# Designing a minibinder against an Oscillospiraceae DUF1273 protein

The target was a DUF1273 domain-containing protein from an Oscillospiraceae bacterium, and the sequence used may represent one domain of it.

Target sequence: MQSEIKSCAFTGHRQIKKEHISLINERLGAAIEYAYSQGCKRFLSGGAVGFDTAAAREVLRFKLAHPDVSLIMLLPCVEQDRLWSDRQKDAYEYILSNSDEVRYISDSYDNICMRRRNQALAEECDIMIAYLSHSISGAGQTVRMAQKLGKSVFNLYHDIESRLKNSI

The site centred on a target strand, Glu101 to Tyr104, with its flanking loops, the helix carrying Glu93, Leu96 and Ser97, and the loop holding Val78. The starting binder, 83 residues long, paired its second strand with the target strand and laid its second helix alongside.

Starting binder sequence: MPRRVYMRLTTEIDDDGRIYVTATPGPAPSPRAARESVFEVYEDVQDRLRRRGADSSRRLDYLRRLFRRLFRLLDRRIARAER

Predicted starting complex, target first:
Amino acid sequence: MQSEIKSCAFTGHRQIKKEHISLINERLGAAIEYAYSQGCKRFLSGGAVGFDTAAAREVLRFKLAHPDVSLIMLLPCVEQDRLWSDRQKDAYEYILSNSDEVRYISDSYDNICMRRRNQALAEECDIMIAYLSHSISGAGQTVRMAQKLGKSVFNLYHDIESRLKNSI
Amino acid sequence: MPRRVYMRLTTEIDDDGRIYVTATPGPAPSPRAARESVFEVYEDVQDRLRRRGADSSRRLDYLRRLFRRLFRLLDRRIARAER
């Protein structure tokens, strides 16, 4: 069998710009649909607040009509949500319980777990859907890793900004 | 009684001694059996760490916190499967 399962990873800011809130889910849905049309069946989120969470939710919605789609949660460590609000922790637990795969790293070097998670996102994807206002950030580093590896990267932040500028 | 899908754990230890735990869907005959299976994995990982001399108190404490999270994840999956 000559089968190659393609993967789409998400990376982005931990906050969604206020002006983007009304469009982010629609644009994520379109991006997921595009990635799926390109052969992506596995969708990878790092589980952070903000874009990672919004993306994971949209994948769960997409799965309702596409049972061949998998949501994979690549988690840096058990304490990623240590300082999050109760609402953010509840959303996190909901996403994990409805995902198809959850991966944890357990070791004594927690200070590198975030970087290891980001490297895995860049290495394992064929397409990366990003949400970056500027290139200097943790998510920006992840995008640069993916670009260096020759992966296709699409930035929804600028897509949304363009759409808002063209509407009244 | 039909078997329901709850959770299966896969564990590995790399050359640096880093422990990876992956949770995927997995069948069990009952919620009790699913919980017993997860606990057996927890005990097995502890034993493998001890045999390697890699069972520092820091690493065992992290493993305990990780498995507390995995039991919570299992409980949520049991709740969803019973709806």
């Amino acid at each position: 069998m000559q089968s190659e399962i393609k993967s789409c990873a998400f990376t982005g800011h931990r906050q969604i710009k206020k002006e983007h809130i009304s469009l982010i889910n629609e644009r994520l849905g379109a991006a997921i649909e595009y990635a799926y049309s390109q052969g992506c069946k596995r969708f990878l989120s790092g589980g952070a607040v903000g874009f990672d969470t919004a993306a994971a939710r949209e994948v769960l919605r997409f799965k309702l009509a596409h049972p061949d789609v998998s949501l994979i949660m690549l988690l840096p460590c058990v304490e990623q949500d240590r300082l999050w609000s109760d609402r953010q922790k509840d959303a996190y637990e909901y996403i994990l319980s409805n995902s198809d795969e959850v991966r944890y790293i357990s070791d004594s070097y927690d200070n590198i777990c975030m970087r290891r998670r980001n490297q895995a996102l860049a290495e394992e994807c064929d397409i990366m859907i990003a949400y970056l206002s500027h290139s200097i950030s943790g998510a920006g580093q992840t995008v640069r890793m993916a670009q260096k590896l020759g992966k296709s990267v699409f930035n929804l932040y600028h897509d949304i900004e363009s759409r808002l500028k063209n509407s009244i | 009684m039909p078997r329901r899908v709850y959770m299966r754990l896969t564990t590995e230890i790399d050359d640096d001694g880093r422990i990876y735990v992956t949770a995927t869907p997995g069948p069990a005959p009952s919620p009790r059996a699913a919980r017993e299976s997860v606990f057996e994995v927890y005990e097995d990982v502890q034993d493998r760490l001890r045999r390697r001399g890699a069972d520092s108190s820091r690493r065992l404490d992290y493993l305990r916190r990780l498995f507390r999270r995995l039991f919570r994840l299992l409980d949520r999956r049991i709740a969803r499967a019973e709806r």

All structures and binding effects described here were computed, and none was measured. Mutations always refer to the binder. Each candidate was built from and compared with the current lead, initially the starting design.

## 1. Position 77

Mutating arginine 77 to methionine lowered predicted affinity, and the starting design remained the lead. From the second helix, Arg77 had hydrogen-bonded to the backbone of target Leu96 and Ser99, whereas methionine only rested against Ser97. Backbone carbonyls at a helix end welcome hydrogen-bond donors, which methionine's side chain lacks, so this probably contributed. Binder Arg18 also lost its salt bridge to target Asp107.

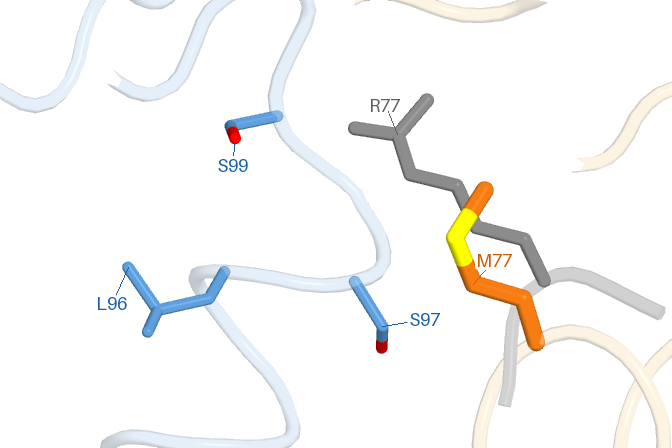
Arginine 77 to methionine beside target Leu96, Ser97 and Ser99, with the old side chain gray, the new one orange and target residues blue. Each close-up shows one of several predicted models, with close polar atoms joined by dashes; the discussion ignores those that don't recur across predictions.

## 2. Positions 23, 66, 73 and 76

This candidate combined alanine 23 to serine, leucine 66 to glutamate, leucine 73 to isoleucine and arginine 76 to glutamate. Predicted affinity fell sharply, and it was dropped with no reliable binding pose. Leu66 had packed against target Val78 and Tyr104, and Arg76 had paired with target Glu93. Glutamates could have put charge on a nonpolar patch and repelled Glu93, though no mutation was tested separately.

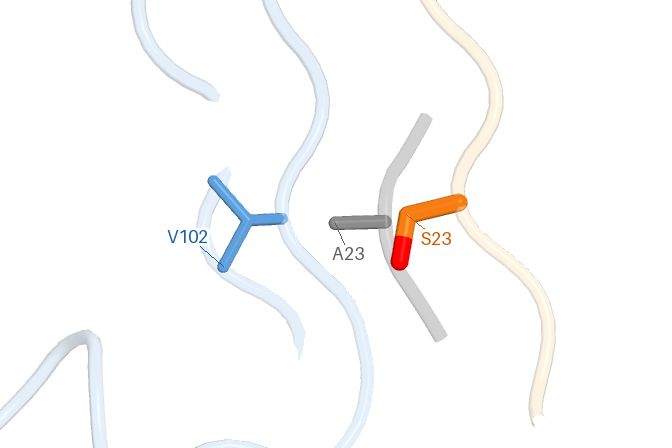
Alanine 23 to serine near target Val102, overlaid on the earlier design's pose.

## 3. Position 19

Isoleucine 19 to histidine caused a large fall in predicted affinity and was rejected. Ile19, in the pairing strand, had packed on target Ser106 and shared a backbone hydrogen bond with it. The variant could not be placed with confidence. Isoleucine's branched, nonpolar side chain favors strands and may have steadied this one, but the contacts alone did not explain so large a loss.

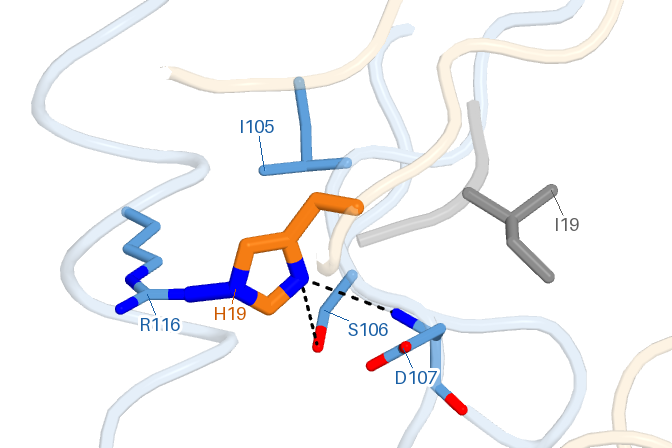
Isoleucine 19 to histidine with target Ile105, Ser106, Asp107 and Arg116.

## 4. Positions 19, 25, 66 and 77

Isoleucine 19 to methionine came with proline 25 to valine, leucine 66 to alanine and arginine 77 to glutamate. Predicted affinity dropped steeply, leaving no trustworthy pose and the lead unchanged. Alanine offered less surface to target Val78 and Tyr104, and glutamate could not replace Arg77 as a hydrogen-bond donor. Either might have added to the cost of losing Ile19.

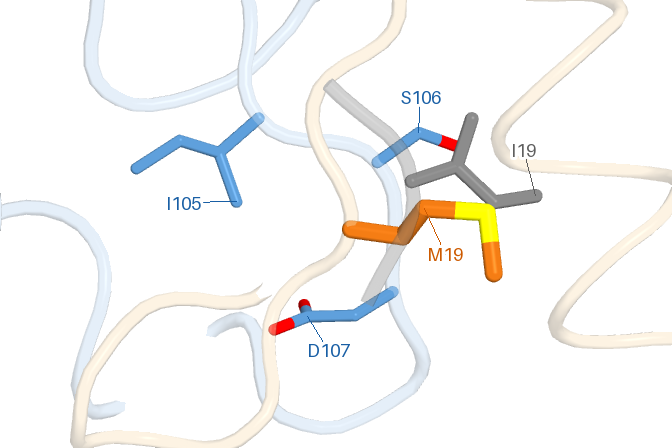
Isoleucine 19 to methionine near target Ile105, Ser106 and Asp107, superimposed on the earlier pose.

## 5. Position 69

With arginine 69 to tyrosine, predicted affinity fell and the lead stood. Arg69 had reached from the helix to form salt bridges with target Asp81 and Glu93, while packing on Val78 and hydrogen-bonding to its backbone. The variant's pose was uncertain, but a neutral, rigid ring seemed a poor substitute for a long cationic side chain among these acids.

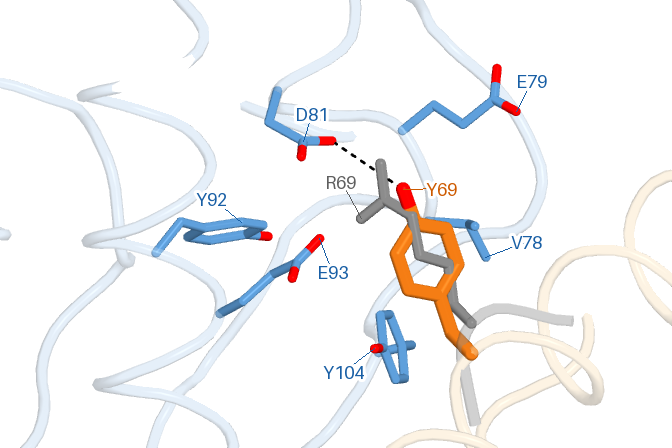
Arginine 69 to tyrosine among target Val78, Asp81, Glu93 and Tyr104.

## 6. Positions 20, 23, 24 and 62

The mutations were tyrosine 20 to glutamate, alanine 23 to leucine, threonine 24 to arginine and tyrosine 62 to methionine. Predicted affinity rose, and this candidate became the current lead.

Along the strand, Glu20 kept tyrosine's packing on target Ile105 and added a salt bridge to Arg103. Arg24 likewise added a salt bridge to an existing contact with target Glu101, and Leu23 packed on Val102 while retaining the backbone bond. In the helix, Met62 touched target Ser108, giving up tyrosine's contacts with Cys77, Val78, Glu79 and Ser106. Elsewhere, binder Asp14 paired with target Arg116, Arg18 switched from target Asp107 to Asp110, and Ile19 lost its backbone bond to Ser106. Better charge matching plausibly outweighed the losses, although no single mutation could be credited.

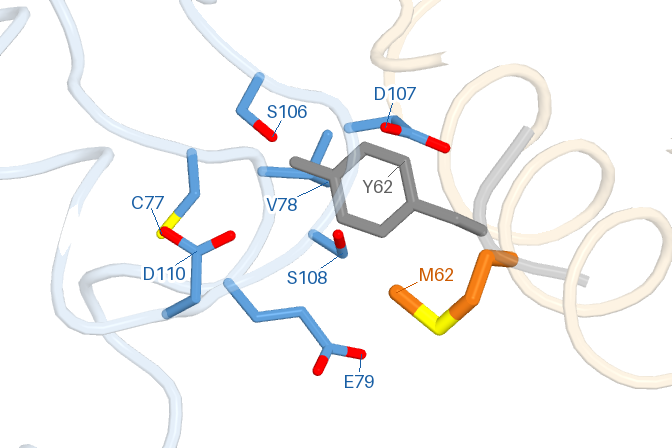
Tyrosine 62 to methionine with target Cys77, Val78, Glu79, Ser106 and Ser108.

## 7. Position 80

Arginine 80 to leucine left predicted affinity essentially unchanged and was not adopted. Near the helix end, a hydrogen bond to the backbone of target Ser97 gave way to packing on that residue, and binder Arg77 gained a hydrogen bond to target Ser99. The exchange appeared roughly even.

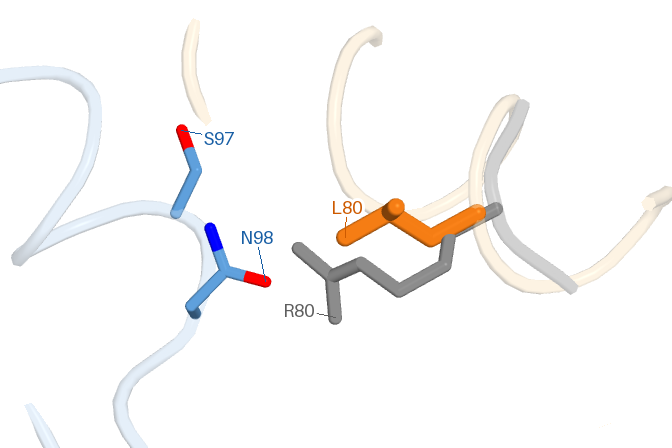
Arginine 80 to leucine beside target Ser97 and Asn98.

## 8. Positions 16, 20, 22 and 66

Aspartate 16 to glutamate, glutamate 20 to methionine, threonine 22 to aspartate and leucine 66 to phenylalanine were tried together. Predicted affinity fell far below the lead's, and the candidate, lacking a credible pose, was discarded. Met20 could not keep the salt bridge to target Arg103, and Asp22 put an acid where threonine had touched target Glu101. Phenylalanine may also have crowded target Val78 and Tyr104.

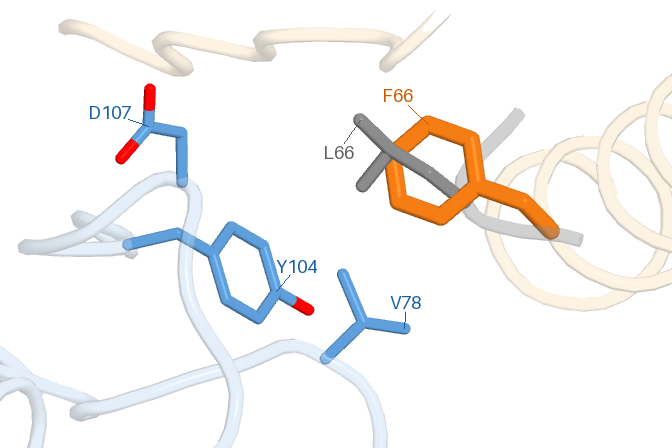
Leucine 66 to phenylalanine with target Val78, Tyr104 and Asp107.

## 9. Positions 14, 25, 69 and 77

Next came aspartate 14 to leucine, proline 25 to isoleucine, arginine 69 to asparagine and arginine 77 to lysine. The fall in predicted affinity was large, no dependable pose emerged, and the lead was retained. Short, neutral asparagine could not reproduce Arg69's salt bridges to target Asp81 and Glu93. Lysine preserved the charge at 77 but lacked the broad donor group with which arginine had met the backbone of target Ser99. Both were plausible contributors.

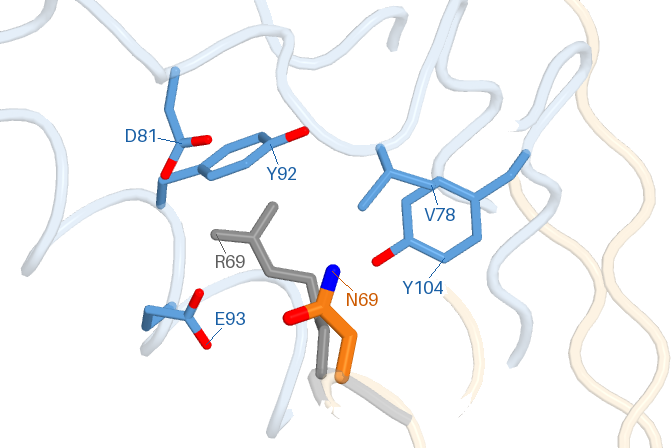
Arginine 69 to asparagine near target Val78, Asp81 and Glu93, overlaid on the earlier pose.

## 10. Positions 21, 45, 62 and 76

Together, valine 21 to alanine, valine 45 to threonine, methionine 62 to leucine and arginine 76 to asparagine raised predicted affinity, and all were carried into a new lead. Ala21 kept the backbone bond to target Tyr104, and Leu62 extended its packing from target Ser108 to Asp107. Asn76 exchanged a salt bridge with target Glu93 for a hydrogen bond to Ser97. Position 45, in the first helix, had no persistent target contact before or after, while Leu23 lost its packing on target Val102. These modest shifts did not clearly explain the gain.

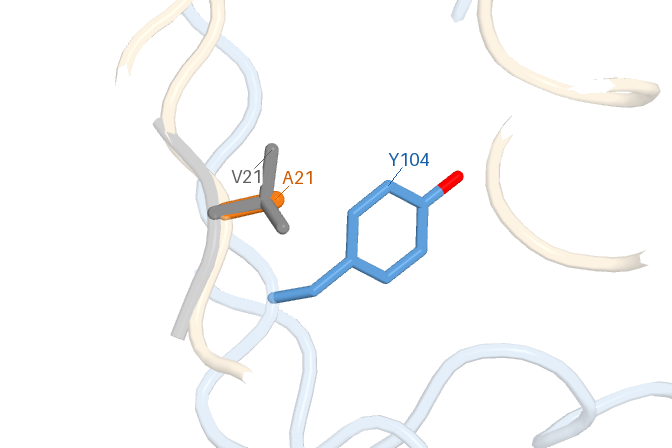
Valine 21 to alanine beside target Tyr104.

## 11. Position 14

Predicted affinity held steady with aspartate 14 to serine, so the lead kept aspartate. This first-strand position lost its salt bridge to target Arg116. Binder Arg18 meanwhile left target Asp110, packed on Arg116 and hydrogen-bonded to the backbone of Ile105. The Asp14 bridge appeared dispensable, perhaps because Arg18 could compensate.

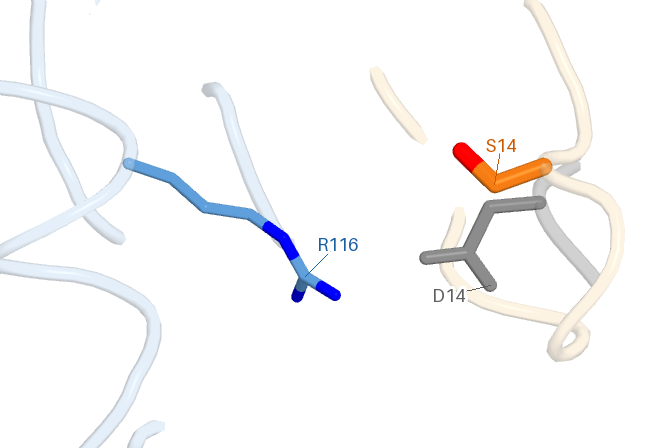
Aspartate 14 to serine beside target Arg116.

## 12. Positions 18, 20, 25 and 80

This candidate carried arginine 18 to isoleucine, glutamate 20 to aspartate, proline 25 to alanine and arginine 80 to lysine. Predicted affinity fell, and it was set aside. Ile18 packed on target Ser106, removing a like-charge approach to Arg116 but also the salt bridge to Asp110. Asp20 paired with target Arg103 without glutamate's packing on Ile105, and Lys80 only grazed Ser97 and Asn98. Ala25 gained a backbone bond to target Asp100, apparently too little to offset the losses.

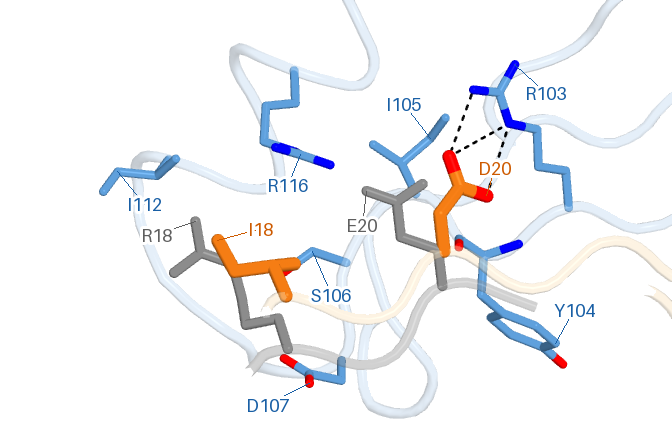
Arginine 18 to isoleucine and glutamate 20 to aspartate with target Arg103, Ile105, Ser106 and Arg116.

## 13. Positions 23, 24, 69 and 77

Leucine 23 to alanine, arginine 24 to threonine, arginine 69 to lysine and arginine 77 to isoleucine sent predicted affinity sharply down. The lead stayed, and the variant had no well-defined pose. The starting design had bound in the model with Ala23 and Thr24, so suspicion fell more on the helix. Isoleucine could not donate hydrogen bonds to target Leu96, Ser97 and Ser99, and lysine may not have spanned Val78, Asp81 and Glu93 as Arg69 had.

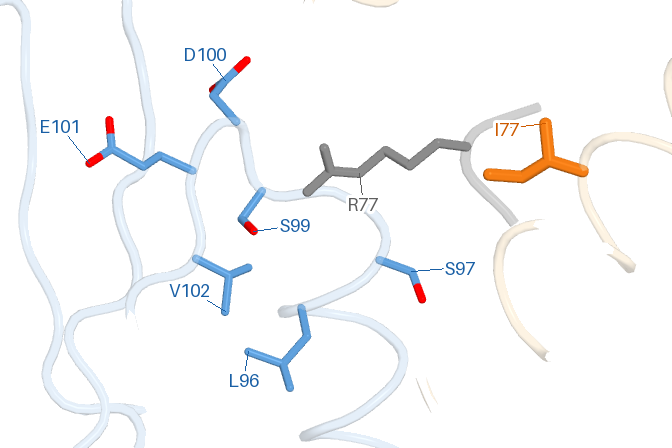
Arginine 77 to isoleucine near target Leu96, Ser97 and Ser99, superimposed on the earlier pose.

## 14. Position 25

On mutating proline 25 to arginine, predicted affinity rose, making this the current lead. In the loop after the pairing strand, proline had merely packed on target Asp100. Arginine kept that contact and added a backbone hydrogen bond and a salt bridge. Unlike proline, it has a backbone NH, which likely let the strand pairing extend. Alanine had made a backbone bond here too, but could not offer the complementary charge.

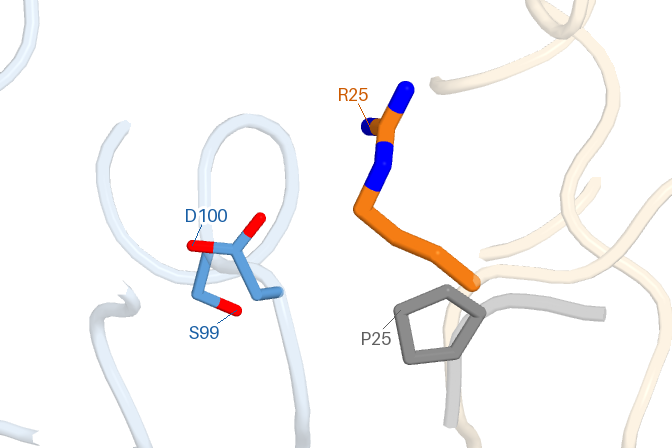
Proline 25 to arginine beside target Ser99 and Asp100.

## 15. Positions 25, 70, 72 and 73

Arginine 25 to glutamate was combined with leucine 70 to alanine, arginine 72 to phenylalanine and leucine 73 to glutamate. A steep fall in predicted affinity ruled the candidate out, and its pose was unresolved. Glu25 would have faced the like charge of target Asp100. Ala70 would have reduced packing on target Tyr104, and Glu73 would have pressed a charge against Leu96. Arg72 had only brushed target Glu93, making it a less likely cause.

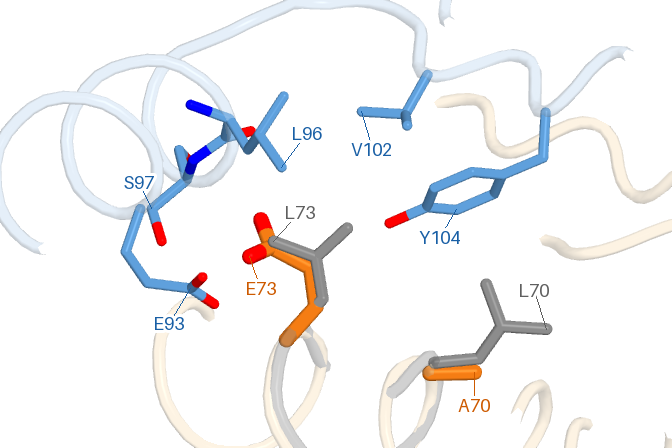
Leucine 73 to glutamate and leucine 70 to alanine near target Leu96, Ser97, Val102 and Tyr104, overlaid on the earlier pose.

## 16. Positions 20, 69, 70 and 73

With glutamate 20 to tyrosine, arginine 69 to glutamine, leucine 70 to methionine and leucine 73 to methionine, predicted affinity declined and the lead was kept. The methionines preserved nonpolar packing, Met70 on target Tyr104 and Met73 on Leu96 and Val102. Tyr20, however, lost the salt bridge to target Arg103, and Gln69 gave up both the Asp81 bridge and the bond to Val78's backbone. These polar losses were the likelier explanation.

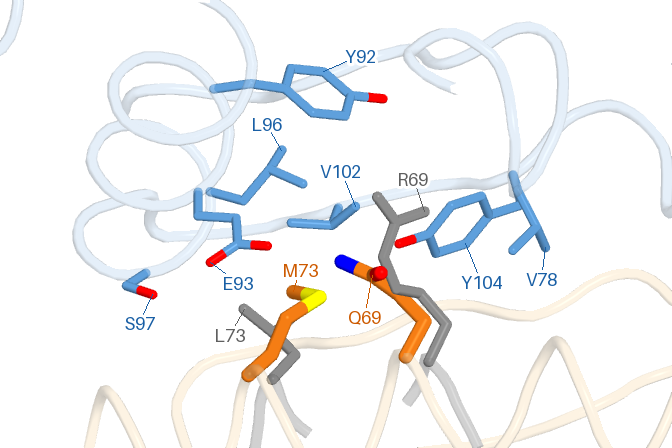
Arginine 69 to glutamine and leucine 73 to methionine with target Val78, Leu96, Val102 and Tyr104.

## 17. Positions 21, 24, 76 and 77

The mutations here were alanine 21 to isoleucine, arginine 24 to glutamate, asparagine 76 to histidine and arginine 77 to threonine. Predicted affinity fell heavily, and the candidate was dropped without a convincing pose. Glu24 would have turned the attraction to target Glu101 into repulsion, and threonine was probably too short to reach target Leu96 and Ser99 as Arg77 had. The individual effects remained unknown.

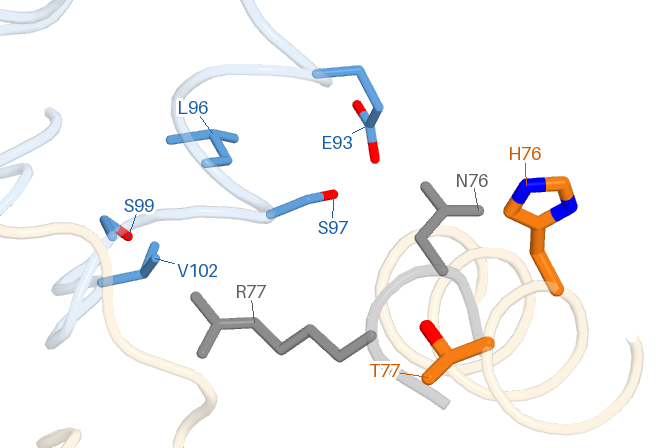
Arginine 77 to threonine and asparagine 76 to histidine near target Glu93, Leu96, Ser97 and Ser99, superimposed on the earlier pose.

## The final design and what the target favored

Candidate 14 was the best overall, with a confidently modelled interface and predicted affinity far above the starting design's. It differed from the start at Glu20, Ala21, Leu23, Arg24, Arg25, Thr45, Leu62 and Asn76.

Final binder sequence: MPRRVYMRLTTEIDDDGRIEATLRRGPAPSPRAARESVFEVYEDTQDRLRRRGADSSRRLDLLRRLFRRLFRLLDNRIARAER

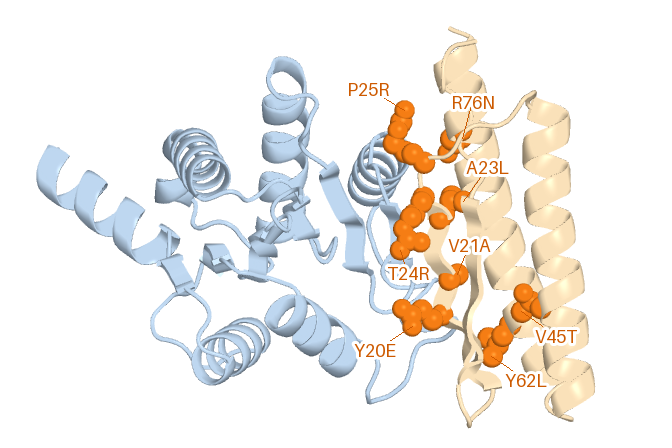
The final complex, with the target pale blue, the binder pale orange and side chains that differ from the start as orange spheres.

The predictions favored a binder strand paired through the backbone of positions 19, 21, 23 and 25 with target Asp107, Tyr104, Val102 and Asp100. Its side chains did best with complementary charges: glutamate at 20 for target Arg103, and arginines at 24 and 25 for Glu101 and Asp100. Among these, only Arg25 was tested alone. Isoleucine was preferred at 19.

On the helix, the predictions favored leucines at 66, 70 and 73 against target Val78, Tyr104 and Leu96. Arginine was preferred at 69, for target Asp81 and the Val78 backbone, and at 77, for the backbone of Leu96 and Ser99. Positions 14 and 80 were more forgiving. The changes to avoid, going by the predictions, were replacing Ile19, Arg69 or Arg77 and, on the weaker evidence of combined mutations, shrinking or charging those leucines or setting acids opposite target Asp100 and Glu101.